# An antibody Fv against the helical surface of FliS

The target is the flagellar export chaperone FliS from Bacillaceae: MIYQKTPQQITALLYEAGLNQFDQAETFLKKGNFAEANRAMQKINDITERLGAGLNYEAGIIADQLDHVYNFIADTVIEANLHKDAKRLADAKRLFQTIADAWNEALKHAPSKPAPRRQNAYEQNVFVEEQPKNTLETGK

The starting binder is an antibody Fv: VH: QVQLQESGPGLVKPSQTLSLTCSFSGFSLSTSGMGVGWIRQPSGKGLEWLAHIFWDRPNEYNPSLKSRLTISKDTSKNQVSLKITSVTAADTAVYFCARVYSTLSGLDSWGQGTLVTVSS VL: DIQMTQSTSSLSASVGDRVTITCRASQSVLELLNWYQQKPGKAVKLLIYWADSLQSGVPSRFSGSGSGTDYTLTISSLQQEDFATYFCQQSSSRPWTFGQGTKLEIK

Structure prediction before any mutation:
């Protein structure tokens, strides 16, 4: 194996995958294909759980803020799936998109080329460019 | 139509416990996503969030006041209560309850507020 | 705690004016930012939630915008009933925190 993606690049891929599942869930829900909508929304929650498990709680208030928001997204998607509620799903998608956009913007403004990093849940958000200055702190 | 109404003692002596009740109609705390929060406004000061309680999630408290606050609910009566222990003059304020439907919707319906004065 | 700062505590304006009230957060609030109106003797009223969403029953002359740390409330053509105190509030992190308020007064 040559080089793996950085933890920040892995996080960006999770956001992209999550948004794709949101798009699929919205499409299936609109068509009344509840079996496929259910599968897509379960994948959204799996992705959101992976994002939450990667938080470093020693990083301070930013990790706590993201944990709160990820839990809200997951709960909202569960409720949207239970009631087949397109509005709740759209609300969860908008919030998920906001975090994804903030993350991708930070990758543009403070790119790092660190040595390959081993990924684990405890250290995913602890690197030179990730001190309390996570992408969400820089705005857009 | 959502309505909330605060009731409280009006006057409380220092070191005592302040008890407030929020009675509401037009929604139920048994409904997924629903919550009620308490906010206060000391005279001439801004708004301060105290606590909120949800249908089926842990209660949340302002960390600076957490040791003195207890929020509870009686879903069958559509009531939420807040207790503040060991009150001082700094606890003199207008107290509001408000609905919290989701983090995304803000505090979308408020009571009129009830004045509580802490005085000897 | 996330501090919310409304740099202007009082603002004078006339009916018909376009008014902008600003709010700055000490860190990003992920657009989880609400605006409230408070008048003496009346219940606090939600105007804008989620940065830019207009609450049901609120006149369309009110609008919100912003992202990250910087947010604005705009009243496009001020009406007599709009003279009040306006608060921003973030709900992205606990404790939920409010700005100090901007009182909008008749010139």
């Amino acid at each position: 194996m040559i080089y793996q993606k950085t933890p920040q690049q892995i996080t960006a891929l999770l956001y992209e995958a999550g948004l794709n599942q949101f798009d699929q869930a919205e499409t299936f829900l609109k068509k009344g294909n509840f079996a496929e909508a259910n599968r897509a929304m379960q994948k959204i929650n799996d992705i959101t759980e992976r994002l939450g498990a990667g938080l470093n709680y020693e990083a301070g208030i930013i990790a706590d803020q993201l944990d709160h928001v990820y839990n809200f997204i997951a709960d909202t998607v569960i409720e949207a799936n239970l009631h087949k509620d397109a509005k709740r799903l759209a609300d969860a998608k908008r919030l998920f998109q906001t975090i994804a956009d903030a993350w991708n913007e930070a990758l543009k403004h403070a790119p790092s080329k660190p040595a390959p990093r081993r990924q684990n849940a405890y250290e995913q958000n602890v690197f030179v460019e990730e001190q309390p200055k996570n992408t969400l702190e820089t705005g857009k | 139509q959502v309505q909330l109404q605060e009731s409280g003692p009006g006057l409380v002596k220092p070191s005592q416990t302040l008890s407030l009740t929020c009675s509401f109609s037009g929604f139920s705390l048994s409904t997924s996503g629903m919550g009620v929060g308490w906010i206060r406004q000391p005279s001439g000061k801004g708004l301060e969030w105290l606590a909120h309680i949800f249908w089926d999630r842990p209660n949340e408290y302002n960390p600076s006041l957490k040791s003195r606050l207890t929020i509870s609910k009686d879903t069958s009566k559509n009531q939420v209560s807040l207790k503040i222990t060991s009150v001082t003059a700094a606890d003199t304020a207008v107290y509001f309850c408000a609905r919290v439907y989701s983090t995304l919707s803000g505090l979308d319906s408020w009571g009129q507020g009830t004045l509580v004065t802490v005085s000897s | 705690d996330i501090q919310m700062t409304q740099s202007t505590s009082s603002l004078s304006a006339s009916v018909g004016d376009r008014v902008t009230i600003t709010c700055r957060a000490s860190q990003s609030v992920l657009e989880l930012l609400n605006w409230y109106q408070q008048k003496p003797g009346k219940a606090v009223k939600l105007l804008i939630y989620w940065a830019d969403s207009l609450q049901s029953g609120v006149p369309s002359r009110f609008s919100g915008s912003g992202s990250g740390t910087d947010y604005t409330l705009t009243i496009s053509s001020l009406q007599q009933e709009d003279f009040a105190t306006y608060f921003c509030q973030q709900s992205s992190s606990r404790p939920w925190t409010f700005g100090q308020g901007t009182k909008l007064e008749i010139k």

Binder residues are marked HC (heavy chain) or LC (light chain), and unmarked residues belong to FliS. Numbering is sequential along each chain and follows no antibody scheme.

The site combines nonpolar side chains (I61, F72, L95) with polar ones (Q65, H68, T98) and a charged cluster (R88, D91, R94). Nothing here is measured in a laboratory: structures and effects alike are computed predictions.

## The charged cluster and surrounding loops

Round 1 substitutes Y to H at HC position 101, S to T at LC position 28 and R to G at LC position 94. The original residues hydrogen-bond to R88, Q65 (through backbone) and H68, respectively. The variant is predicted to be strongly affinity-lowering and is dropped. It has no reliable pose, and no single substitution can be blamed.

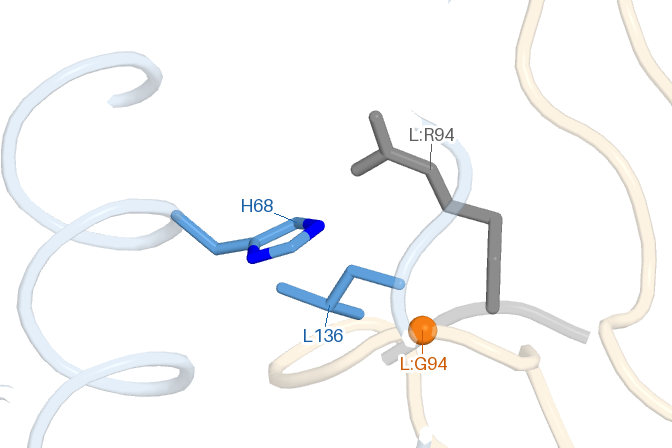
LC R94 (old, gray) becomes G (new, orange) near target H68 and L136 (blue). The close-ups each come from a single predicted structure, whose polar contacts are dashed; some don't hold up in repeat predictions, and the text doesn't count them.

Round 2 substitutes E to S at HC position 60, S to N at HC position 102 and S to R at LC position 53. HC E60 makes no lasting contact, HC S102 rests against F72, and LC S53 hydrogen-bonds to R94. The variant behaves in the model as an improved binder and becomes the baseline.

The pose shifts, and HC N102 stays on F72. LC R53 forms a salt bridge with D91 despite nearby positive K87 and R94, while LC E31 pairs with R94. These ion pairs may outweigh contacts lost at E79, L95 and H68, though no substitution is isolated.

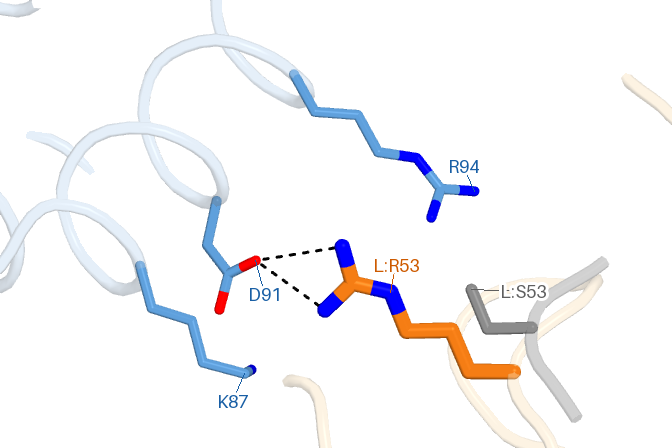
LC S53 becomes R beside target K87, D91 and R94.

Round 3 substitutes R to K at LC position 53, the partner of D91. This variant is expected to lose much of its affinity and is discarded. No dependable pose emerges. Lysine keeps the charge without arginine's broad hydrogen-bonding group, but the contacts cannot explain so large a loss.

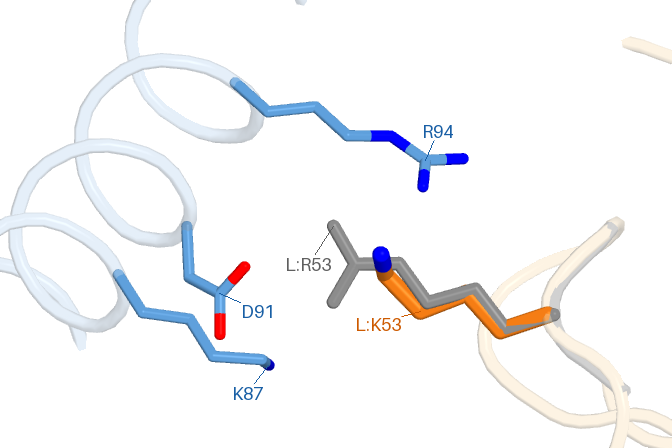
LC R53 becomes K, overlaid on the earlier pose with target K87, D91 and R94.

Round 4 makes three LC substitutions: L to Y at position 30, D to F at 52 and S to L at 92. The originals respectively touch T98, pair with R94 and hydrogen-bond to Q65. Predicted binding is far down against the baseline, which stands. The complex cannot be modelled confidently; crowding by three larger side chains is one possible cause.

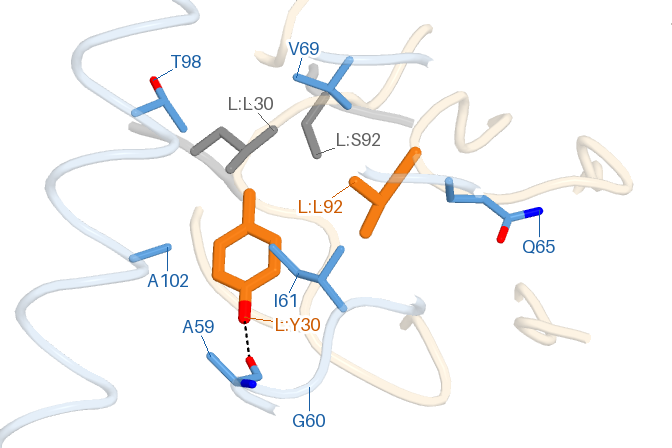
LC L30 becomes Y and LC S92 becomes L near target I61, Q65, V69 and T98.

Round 5 substitutes N to S at HC position 102, on F72, and D to S at LC position 52, paired with R94. The combination is likely a setback and is not kept. HC S102 still meets F72, but LC S52 loses contact. The shifted pose adds contacts with E79, R88 and L95, apparently without compensating. Either substitution could be responsible.

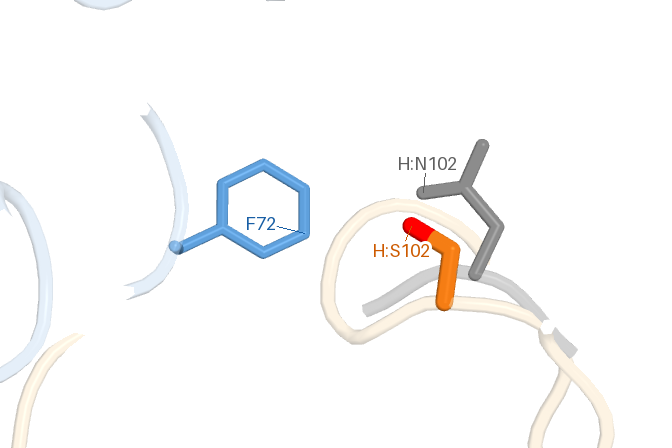
HC N102 becomes S beside target F72, with the old binder overlaid on the new pose.

Round 6 again substitutes N to S at HC position 102, now with R to S at LC position 53, changing residues that meet F72 and D91. The pair lowers predicted affinity, so the baseline holds. HC S102 only grazes F72, and LC S53 trades the D91 bridge for a hydrogen bond to R94. The remaining HC S60 therefore seems insufficient to explain round 2.

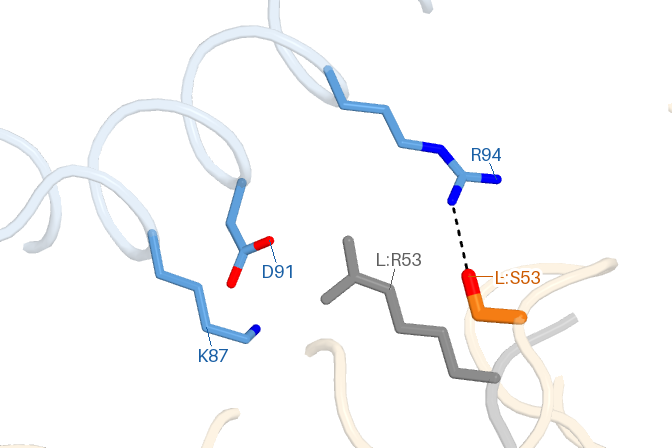
LC R53 becomes S beside target K87, D91 and R94.

## The first LC loop and the nonpolar patches

Round 7 substitutes W to S at HC position 55, which has no stable contact, and Q to F at LC position 27, which lies against I61. The variant is predicted to be affinity-enhancing and becomes the baseline. LC F27 spreads over I61, I62 and Q65, while HC S55 remains uninvolved. An aromatic ring plausibly suits the two isoleucines, but either substitution may contribute.

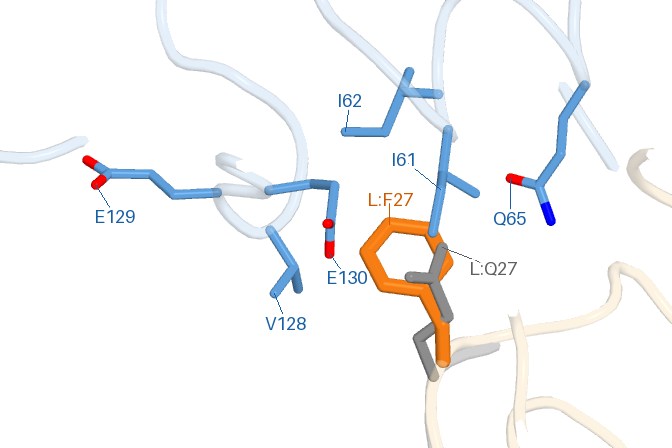
LC Q27 becomes F near target I61, I62 and Q65, with the old binder overlaid on the new pose.

Round 8 substitutes R to L at HC position 57, S to Y at LC position 28 and L to Y at LC position 30. HC R57 pairs with D75, and both LC residues contact Q65. The variant behaves in the model as a severely compromised binder and is dropped.

LC Y28 keeps the backbone hydrogen bond, and LC Y30 reaches Q65, T98, I99 and A102, but the D75 bridge disappears. That loss, or bulky rings displacing the pose, may outweigh the broader packing.

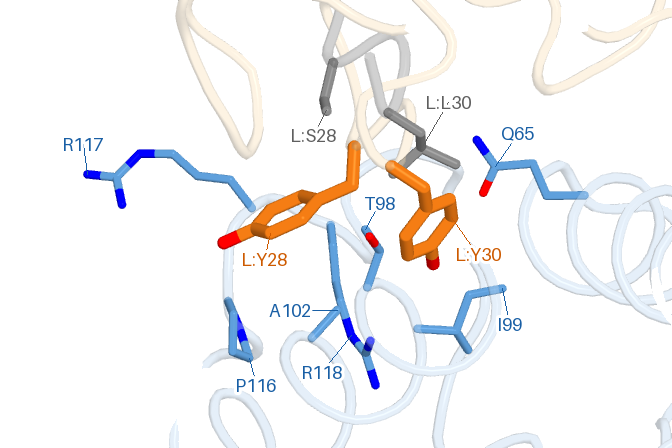
LC L30 and LC S28 both become Y near target Q65, T98, I99 and A102.

Round 9 substitutes Y to E at HC position 61, which lacks a steady partner, and L to R at LC position 30, against Q65. The variant is expected to lose affinity sharply and is set aside. No credible pose results. Placing a charge near nonpolar surface could be costly, although the HC substitution may also matter.

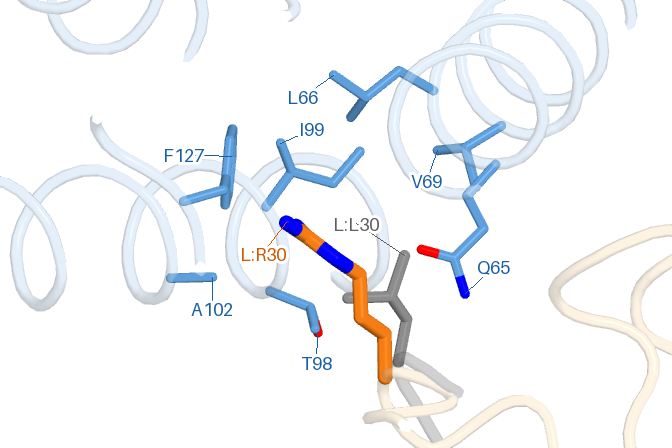
LC L30 becomes R, overlaid on the earlier pose with target Q65, V69, T98 and I99.

## The third loops around H68

Round 10 substitutes P to S at LC position 95, which makes no persistent contact with FliS. This is likely an improvement and is carried forward as the baseline.

LC S95 has no steady partner either, but the pose changes. LC R94 gains a salt bridge with D67 and packing against H68, and LC L32 meets L95. Hydrogen bonds from HC T103 to H68 and LC S93 to D64 vanish, and LC F27 leaves Q65. Removing proline's backbone constraint may let the loop settle more favorably.

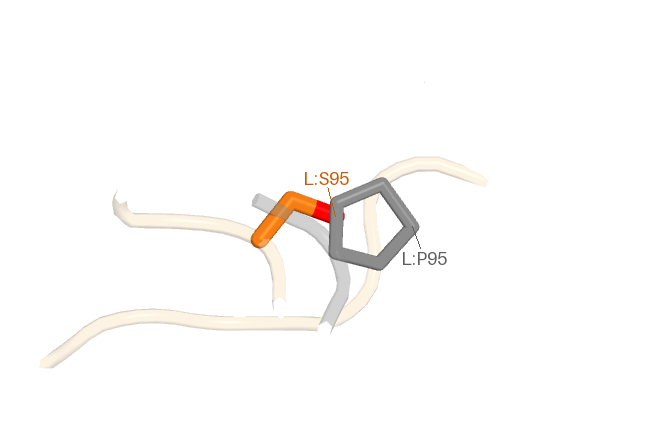
LC P95 becomes S, with no target residue close enough to draw.

Round 11 substitutes T to V at HC position 103, which brushes H68 and F72. Predicted affinity stays about at baseline, and threonine is retained. Valine, with a methyl in place of the hydroxyl, nestles against F72 in a shifted pose. The extra packing appears to bring little net benefit.

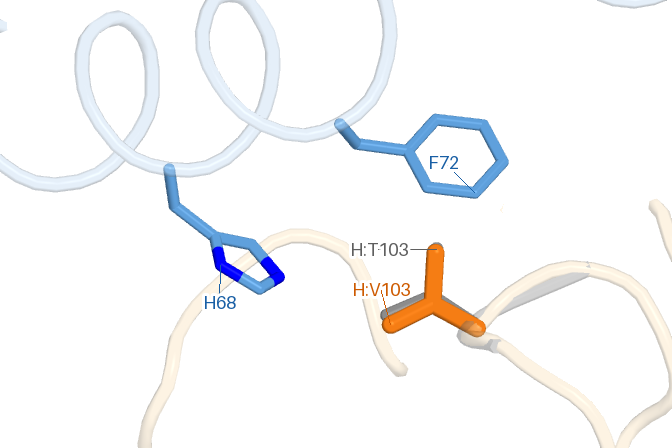
HC T103 becomes V beside target H68 and F72.

## Across the LC face

Round 12 makes three LC substitutions: F to Q at position 27, D to S at 52 and R to S at 53. The ring covers I61 and I62, while the charged residues pair with R94 and D91. Predicted binding is about flat, and the baseline is unchanged.

LC Q27 touches I61 and hydrogen-bonds to Q65, while both serines merely skim R94. The ring and both bridges thus seem dispensable together in this background, perhaps because other contacts compensate.

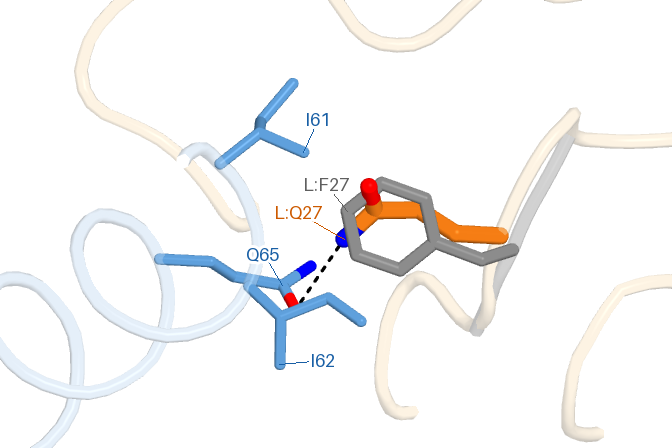
LC F27 becomes Q beside target I61, I62 and Q65.

Round 13 substitutes L to S at LC position 30, where leucine now sits among Q65, V69, T98, I99 and Y122. The variant is computed to be strongly affinity-lowering and is rejected. LC S30 only grazes L95, and the rearranged interface loses the hydrogen bond from HC Y101 to R88, among other contacts. This lone substitution suggests that a small polar side chain cannot fill the largely nonpolar pocket.

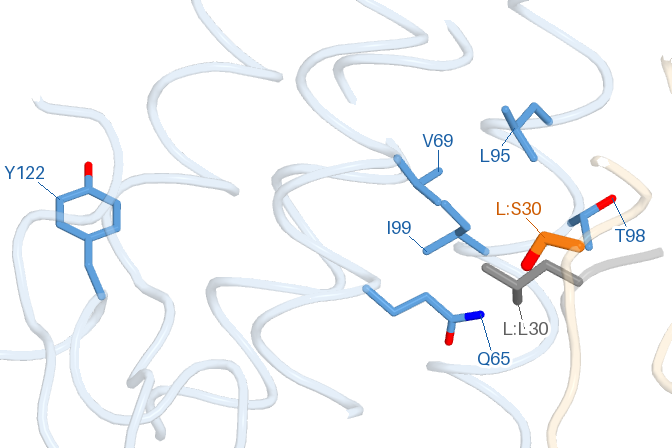
LC L30 becomes S among target Q65, V69, L95, T98, I99 and Y122.

Round 14 substitutes F to Q at LC position 27, E to G at LC position 31 and D to S at LC position 52. The ring lies on I61 and I62, and both acids pair with R94. The variant behaves in the model as a much weaker binder and is dropped.

LC Q27 still touches I61, but both bridges disappear and LC L30 slips off T98 and I99. Comparison with round 12 suggests that R94 needs at least one acidic partner, though the variants also differ at LC position 53.

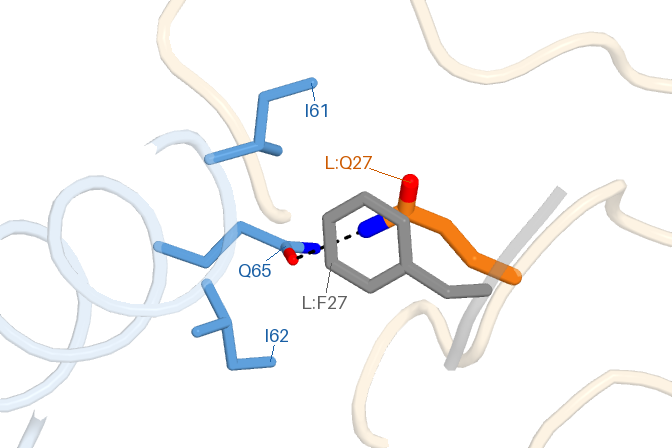
LC F27 becomes Q, shown with target I61, I62 and Q65.

Round 15 substitutes R to H at LC position 53 and R to F at LC position 94. The first arginine pairs with D91; the second pairs with D64 and D67 and leans on H68. The variant is expected to lose affinity and is not adopted. LC H53 hydrogen-bonds to target R94, and LC F94 lies against D67 and H68. Lost charge pairing is a plausible cause, but the two effects cannot be separated.

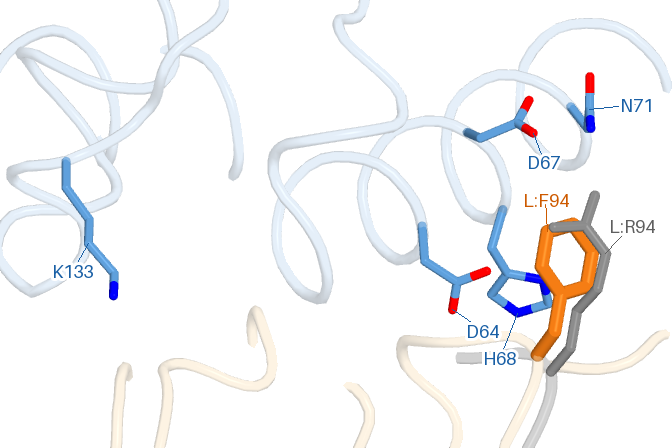
LC R94 becomes F near target D64, D67, H68 and N71.

Round 16 substitutes L to N at LC position 30, in the pocket, and D to W at LC position 52, opposite R94. Predicted binding is far down, and the baseline stands. LC N30 retains only I99, LC W52 rests on R94 without charge pairing, and LC W50 loses its hold on R94. A poorly filled pocket would fit round 13, although tryptophan's bulk may contribute.

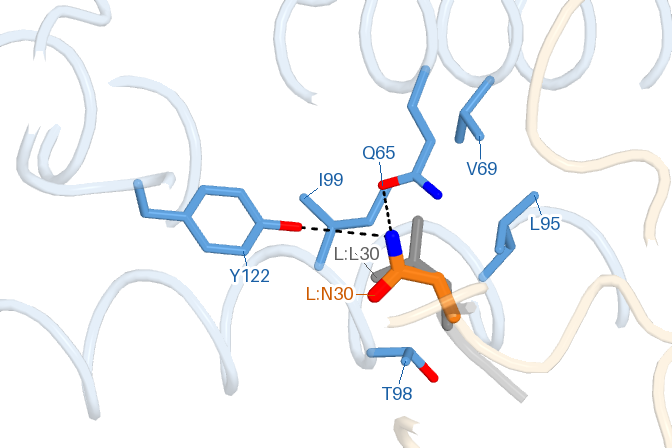
LC L30 becomes N among target Q65, V69, L95, T98, I99 and Y122.

## The whole interface

The best design comes from round 10 and is predicted to bind far better than the start, with a confidently modelled interface. It carries HC S55, HC S60, HC N102, LC F27, LC R53 and LC S95.

Its sequence is: VH: QVQLQESGPGLVKPSQTLSLTCSFSGFSLSTSGMGVGWIRQPSGKGLEWLAHIFSDRPNSYNPSLKSRLTISKDTSKNQVSLKITSVTAADTAVYFCARVYNTLSGLDSWGQGTLVTVSS VL: DIQMTQSTSSLSASVGDRVTITCRASFSVLELLNWYQQKPGKAVKLLIYWADRLQSGVPSRFSGSGSGTDYTLTISSLQQEDFATYFCQQSSSRSWTFGQGTKLEIK

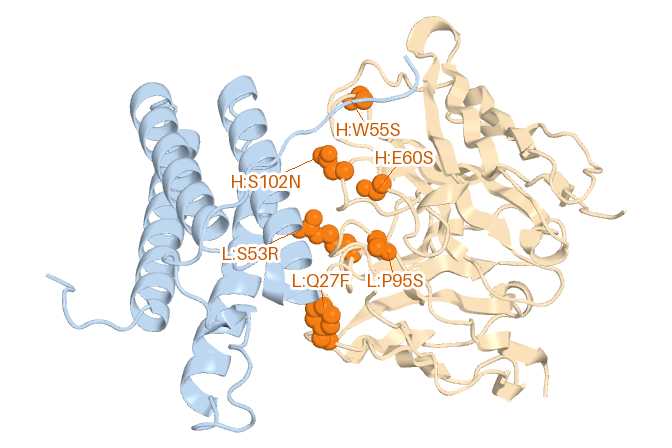
The final complex shows FliS in pale blue and the binder in pale orange, with substituted side chains as orange spheres.

The predictions most consistently favor leucine at LC position 30, against V69, T98, I99 and Y122. They also favor complementary charges: an acid facing target R94, particularly LC E31, and LC R94 facing D64 and D67. Serine is preferred to proline at LC position 95, apparently through an indirect effect.

Packing comes from LC W50 and LC L32 around L95, and from HC N102 and HC L104 at F72. HC Y101 hydrogen-bonds to R88, as LC S28 and LC S92 do to Q65. LC F27, LC D52 and LC R53 suit their neighbors but can be replaced together at little predicted cost.

The predictions disfavor serine at LC position 30 and, where tried, lysine at LC position 53. Combined substitutions also caution against aromatic, charged or amide side chains at LC position 30, and against removing both acids opposite target R94.